The starting design is a 74-residue, three-helix minibinder that rests mainly its second and third helices against a DUF721 domain-containing protein from an Acidobacteriota bacterium. All structures and binding outcomes here are model predictions, and experiments might show something different.

Target: MESISRIVFRMYRGTDRHGPWLVACLEGAWPKLLGEKIAAVCAPVDWRDRTLAIEIRDDAWTDTLQSMRGELLERIRRATGDEVLRLRFQPRAPSSR

Starting binder: SEAQRREIRRLFRELQRLLRELVEGPKADPARVRRTVAAVMAIIVKYEDDPDLQRRIDALREAIRLVERAIAAQ

Computed backbone of the complex, before any changes:
């Protein structure tokens, strides 16, 4: 039986809304998928061509997140029904204050 | 628990209403839609595997499949 979350992840597949929709869905699912600690130090920010960009929100966690890349990808890949096949970590964007 | 089931029924009813709005009314503020979708997904992933709620989950799944078909038919 297909999970409800899987159906929601793909709801706009094939349209130009798919990427922003998928990112918003992942924002909501983030703590459940990755656990509270990991979810507090990174965030999904963009999706293109089945690559999910993840912003690192705490630079002290950079090495740890990179070392977990394969495990994180497998959780996200399975949850999204292969709509995410690759992860790209990126640093926190500079403040625009 | 009965209190938990009442909460889940209420939340799922609101989820159904929201999904119908997304199919029928595309003029919502994109930022509000993003926040709403994130909140909806947080609820779904929290409860969709709960064995005590399986009957409600099955009903919601069918409703969401109908919304998916309606969006695809647009």

On the binder's second helix, M41 lies among target S5, V8, F9, C25, G28 and A29, flanked by V37, I44 and V45. Just past that helix, binder E48 hydrogen-bonds to the backbone of target I4 and S5. The third helix covers target I4, I7, V8 and M11. Each mutant is compared with the parent, meaning the best design so far.

The first mutant combines A38R and Q54E. Binder A38 only grazes target A24, E27 and G28, and Q54 has no lasting contact. The pair comes out ahead in the prediction and becomes the parent. R38 lies against those same residues and forms a salt bridge with E27, while E54 stays off the target. The new charge pair is the likely benefit, though the replacements are not tested separately.

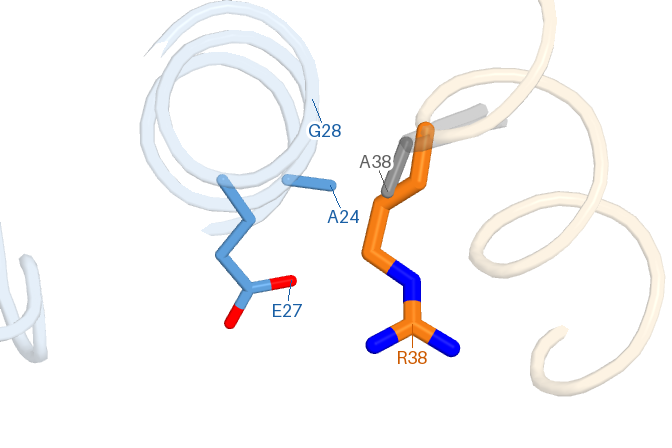
A38R beside target A24, E27 and G28, with the old side chain gray, the new one orange and target residues blue. Dashes in these pictures mark polar contacts in a single prediction; the text follows the consensus of the predictions, so the two can differ.

Next come M41S and V45P, at the central methionine and at a valine touching target A29 and K32. The prediction puts this mutant far behind, with no reliable docking. Serine would leave a hydrophobic space empty and proline could disrupt the helix, so either might be responsible.

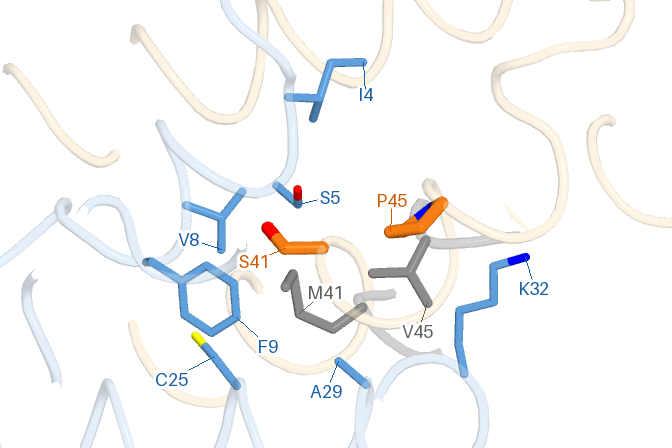
M41S and V45P overlaid on the parent's pose, near target V8, F9, C25, A29 and K32.

V23A changes a binder residue with no regular target contact, and V37I one that touches target W21 and A24. Together they come out ahead and are carried forward. I37 additionally reaches target V8 and C25, A23 makes no contact, and binder L22 leaves target Y12 and W21. Fuller packing is possible, but this pair alone cannot assign the credit.

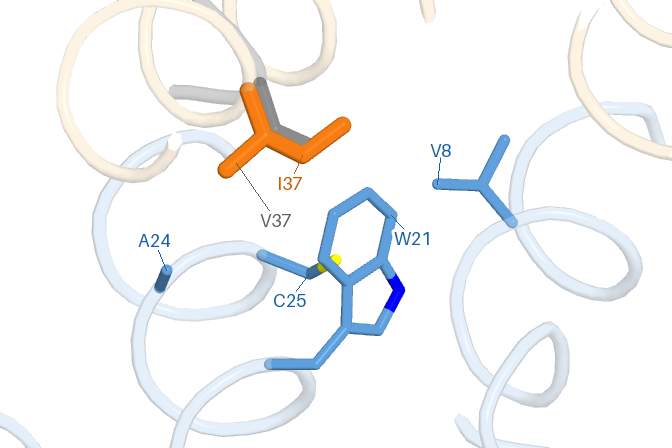
V37I among target V8, W21, A24 and C25.

I64L alters a third-helix residue resting on target I4 and V8. This mutant falls far behind in the prediction, and its placement becomes uncertain. Leucine has the same volume but branches farther from the backbone, which suggests that shape matters here beyond hydrophobicity.

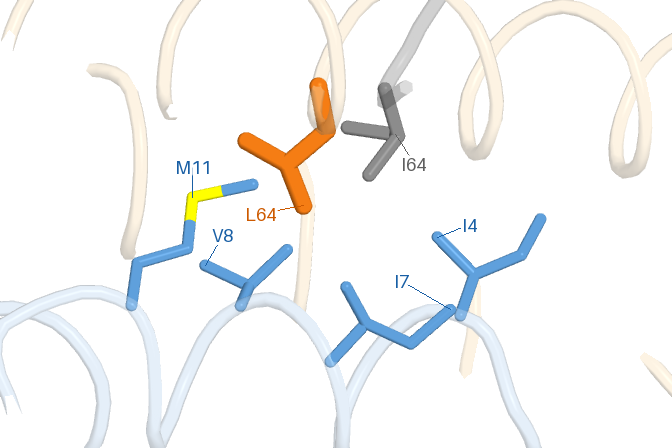
I64L overlaid on the parent's pose, with target I4, I7, V8 and M11.

In R34A with V45H, the arginine being replaced touches target A24 and pairs with E27, while the valine contacts target A29 and K32. The result is far behind the parent, without a dependable pose. Losing the salt bridge could explain it, as could placing a larger, polar ring against the target's helix.

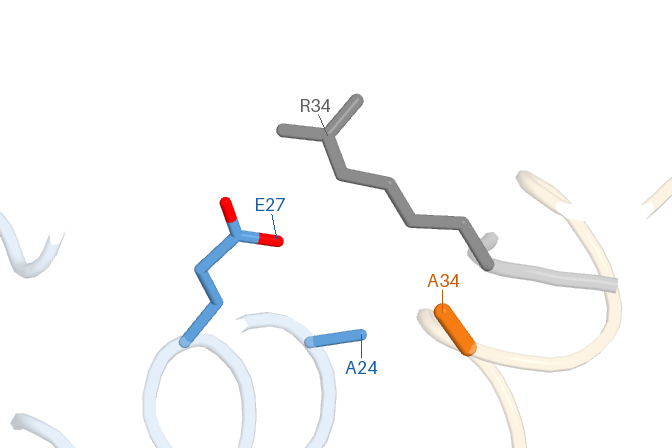
R34A overlaid on the parent's pose, beside target A24 and E27.

Q16K changes a first-helix residue that does not engage the target. The prediction is about level, so the parent stays. K16 also makes no contact, and although binder R65 now sits near the like charge of target R10, there is no evident net cost.

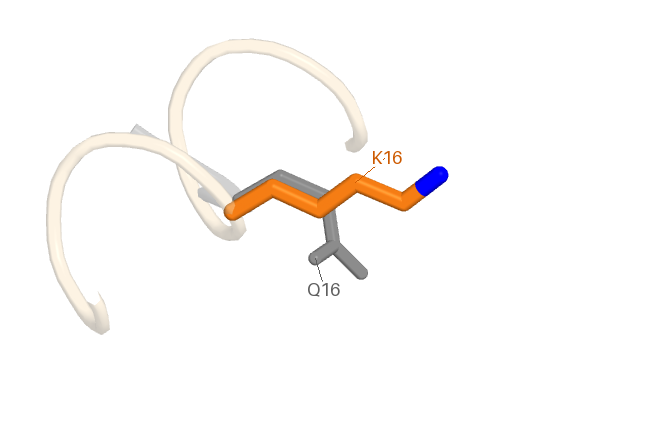
Q16K, with no target residue close enough to draw.

I37V restores valine where isoleucine touches target V8, W21, A24 and C25. It comes out about even, and I37 is retained. Valine keeps all but the V8 contact, so the extra methyl group appears to matter little. V23A may therefore have contributed to the earlier gain, although its contacts do not show how.

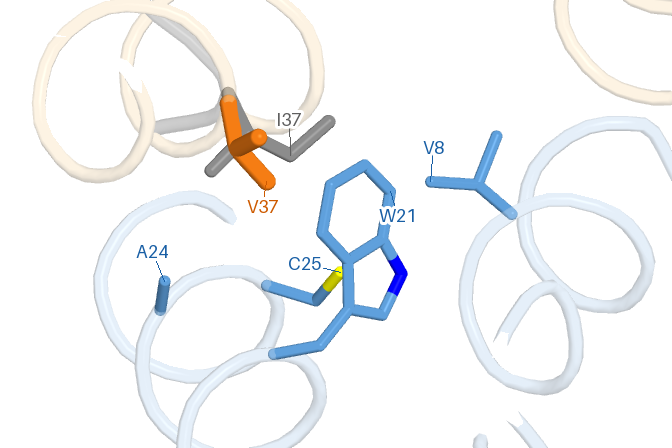
I37V next to target V8, W21, A24 and C25.

R38Y and E68V replace the arginine lying on target E27 and G28 and a glutamate that brushes target I7 and M11. This pair lands far behind, with no convincing placement. Tyrosine cannot keep the salt bridge to E27, a plausible cause, though E68V may share the blame.

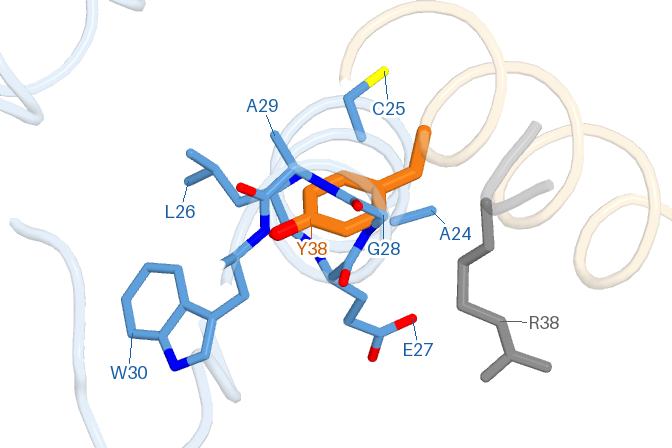
R38Y overlaid on the parent's pose, near target A24, E27 and G28.

Another mutant joins R34E, at the other arginine paired with target E27, to I44L, at a residue covering target I4 and S5. It comes out far behind in the prediction and has no reliable pose. Glutamate would be expected to repel E27, while leucine may fit less well against I4.

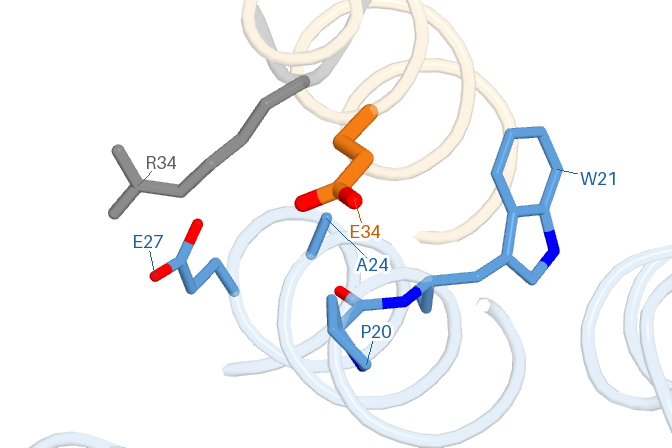
R34E overlaid on the parent's pose, with target W21, A24 and E27.

M41Y and E48D change the central methionine and the glutamate hydrogen-bonded to target I4 and S5. The mutant trails by a wide margin, its binding position unresolved. A rigid ring may not fit where methionine bends, and the shorter aspartate may not reach the target's backbone.

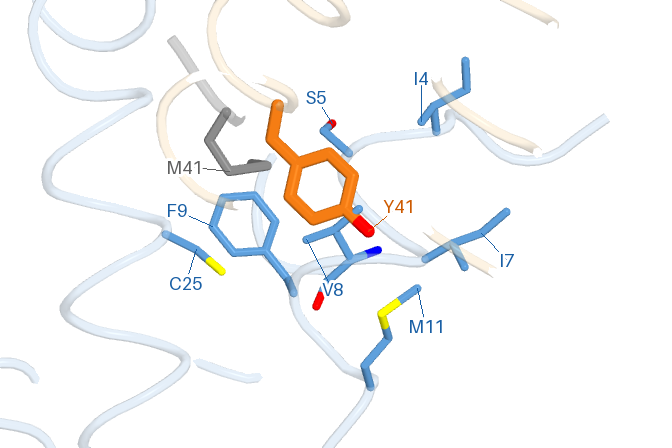
M41Y overlaid on the parent's pose, among target S5, V8, F9 and C25.

I37Y puts an aromatic side chain where isoleucine meets target V8, W21, A24 and C25. The prediction leaves it far behind. Y37 still touches V8, W21 and C25 but loses A24. Since valine and isoleucine both serve, the site probably prefers a compact side chain.

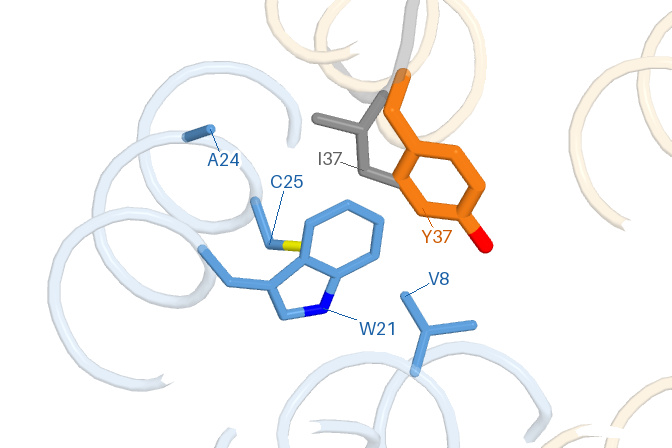
I37Y against target V8, W21, A24 and C25.

L18D is paired with A42Y; binder L18 just skims target W21, and A42 sits on target G28. This mutant is also far behind. D18 has no target contact and Y42 remains on G28, while binder E48 loses its packing on target S5 and I64 leaves target I4. Tyrosine may wedge the helices apart, or aspartate may unsettle the binder's own hydrophobic packing.

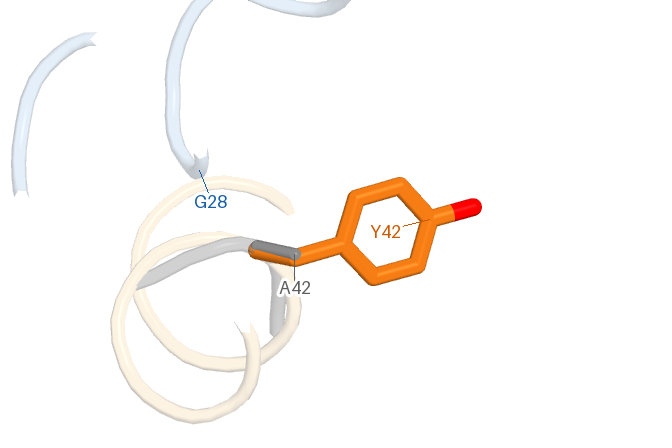
A42Y facing target G28.

P51E changes a binder loop residue with no sustained target contact. It comes out ahead in the prediction and becomes the parent. E51 does not touch the target either, but the pose shifts: binder F12 now packs against target I4, I7 and V8, while R61 leaves target M1 and I4, and I64 leaves I4. Removing proline may free the loop and let the first helix engage, an indirect effect that the contacts cannot confirm.

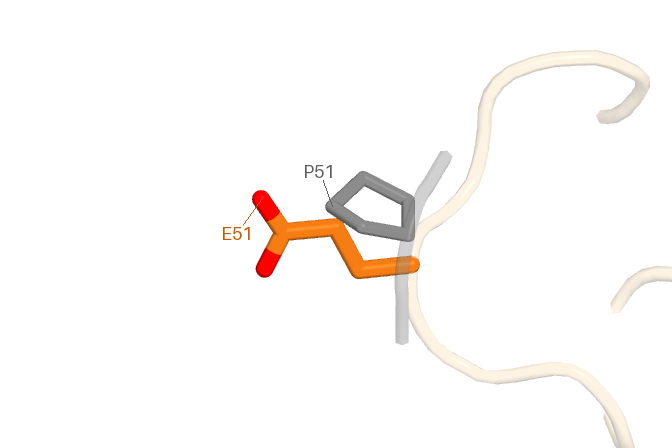
P51E, with no target residue near enough to show.

L18A and A23V are tried in this shifted pose, where binder L18 is off the target and A23 touches target Y12 and makes a backbone hydrogen bond to R17. The outcome is essentially unchanged, and neither is kept. A18 makes no contact, while V23 keeps the bond and the Y12 contact and adds packing on target R17 and W21. More contact does not necessarily improve a prediction.

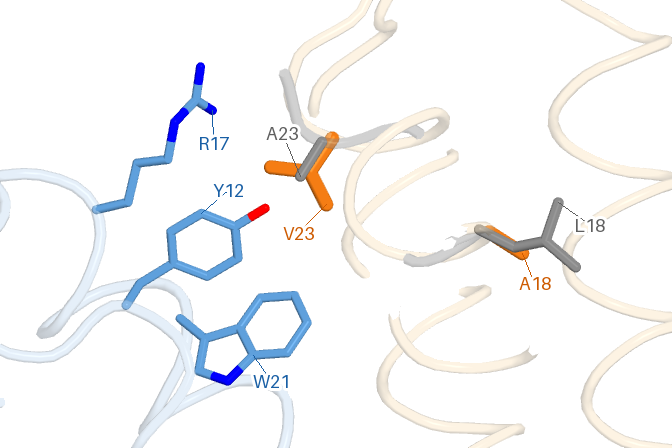
A23V and L18A, with target Y12, R17 and W21.

E24L and I37M replace a glutamate that hydrogen-bonds to target Y12 and touches R17, and the isoleucine on target W21, A24 and C25. The pair comes out behind. L24 keeps the packing but loses the hydrogen bond, and M37 holds only W21. Either loss could outweigh the new contacts elsewhere, which include a backbone bond from binder L19 to target Y12.

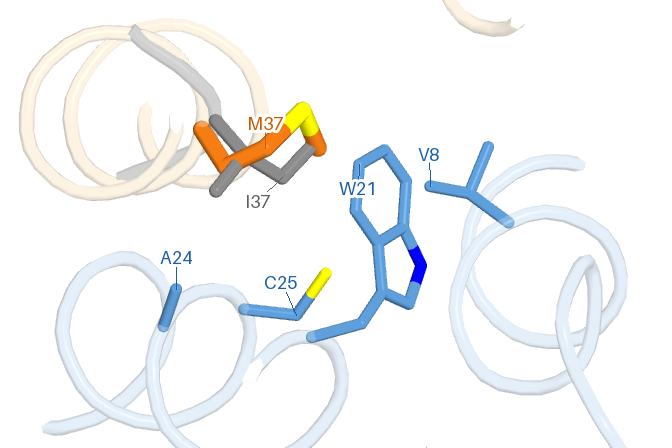
I37M near target V8, W21, A24 and C25.

R34H with E48K changes a salt-bridge partner of target E27 and the glutamate bound to the backbone of target I4 and S5. The prediction places it far behind, with no trustworthy pose. Histidine is shorter and mostly neutral, and lysine cannot accept hydrogen bonds from backbone amides, so both interactions are probably compromised.

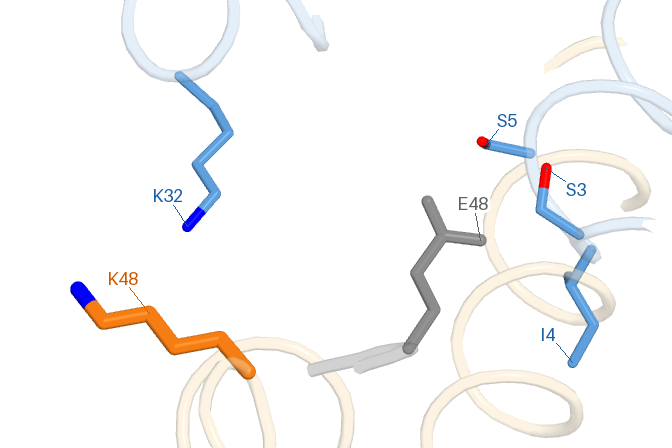
E48K overlaid on the parent's pose, near target S3, I4, S5 and K32.

P30E changes a second-helix residue that makes no steady contact with the target. It ties with the parent, roughly, and is not adopted. E30 also stays clear of the target, which probably explains the lack of effect.

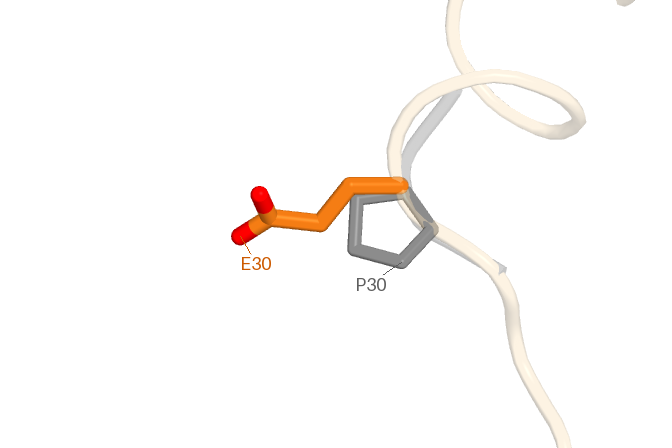
P30E, with no target residue within drawing range.

The best design overall carries V23A, V37I, A38R, P51E and Q54E. It comes out far ahead of the start in the prediction, with a confidently modelled interface.

Final binder: SEAQRREIRRLFRELQRLLRELAEGPKADPARVRRTIRAVMAIIVKYEDDEDLERRIDALREAIRLVERAIAAQ

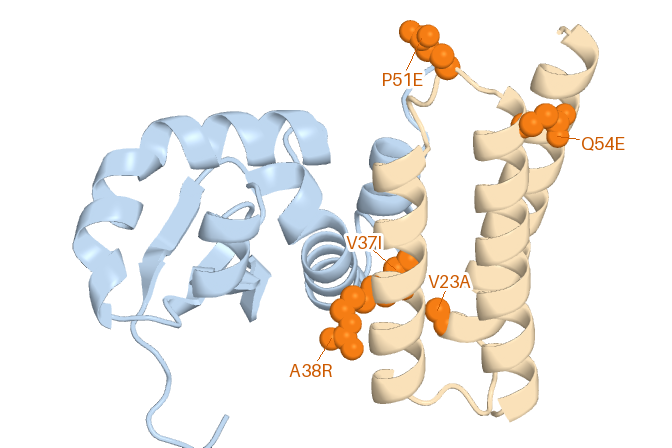
The final complex, with the target pale blue, the binder pale orange and side chains that differ from the start as orange spheres.

For this target, the predictions favor a hydrophobic center with polar anchors around it. Binder M41 fills the space between target V8, F9 and C25, supported by I44 and V45, a small A42 over target G28, and isoleucine or valine at 37 against target W21. R34 and R38 pair with target E27, and E48 accepts hydrogen bonds at target I4 and S5. In the final pose, which follows the replacement of proline at 51, binder F12 and L19 add hydrophobic cover and E24 bonds to target Y12.

The clearest things to avoid are tyrosine at 37 and leucine at 64, each far behind on its own, though the latter is tested only before the pose shifts. The predictions also disfavor mutants that remove either arginine, shorten or reverse the charge of E48, replace M41 or V45, or enlarge A42, but that evidence comes from paired replacements and is less certain for any one position.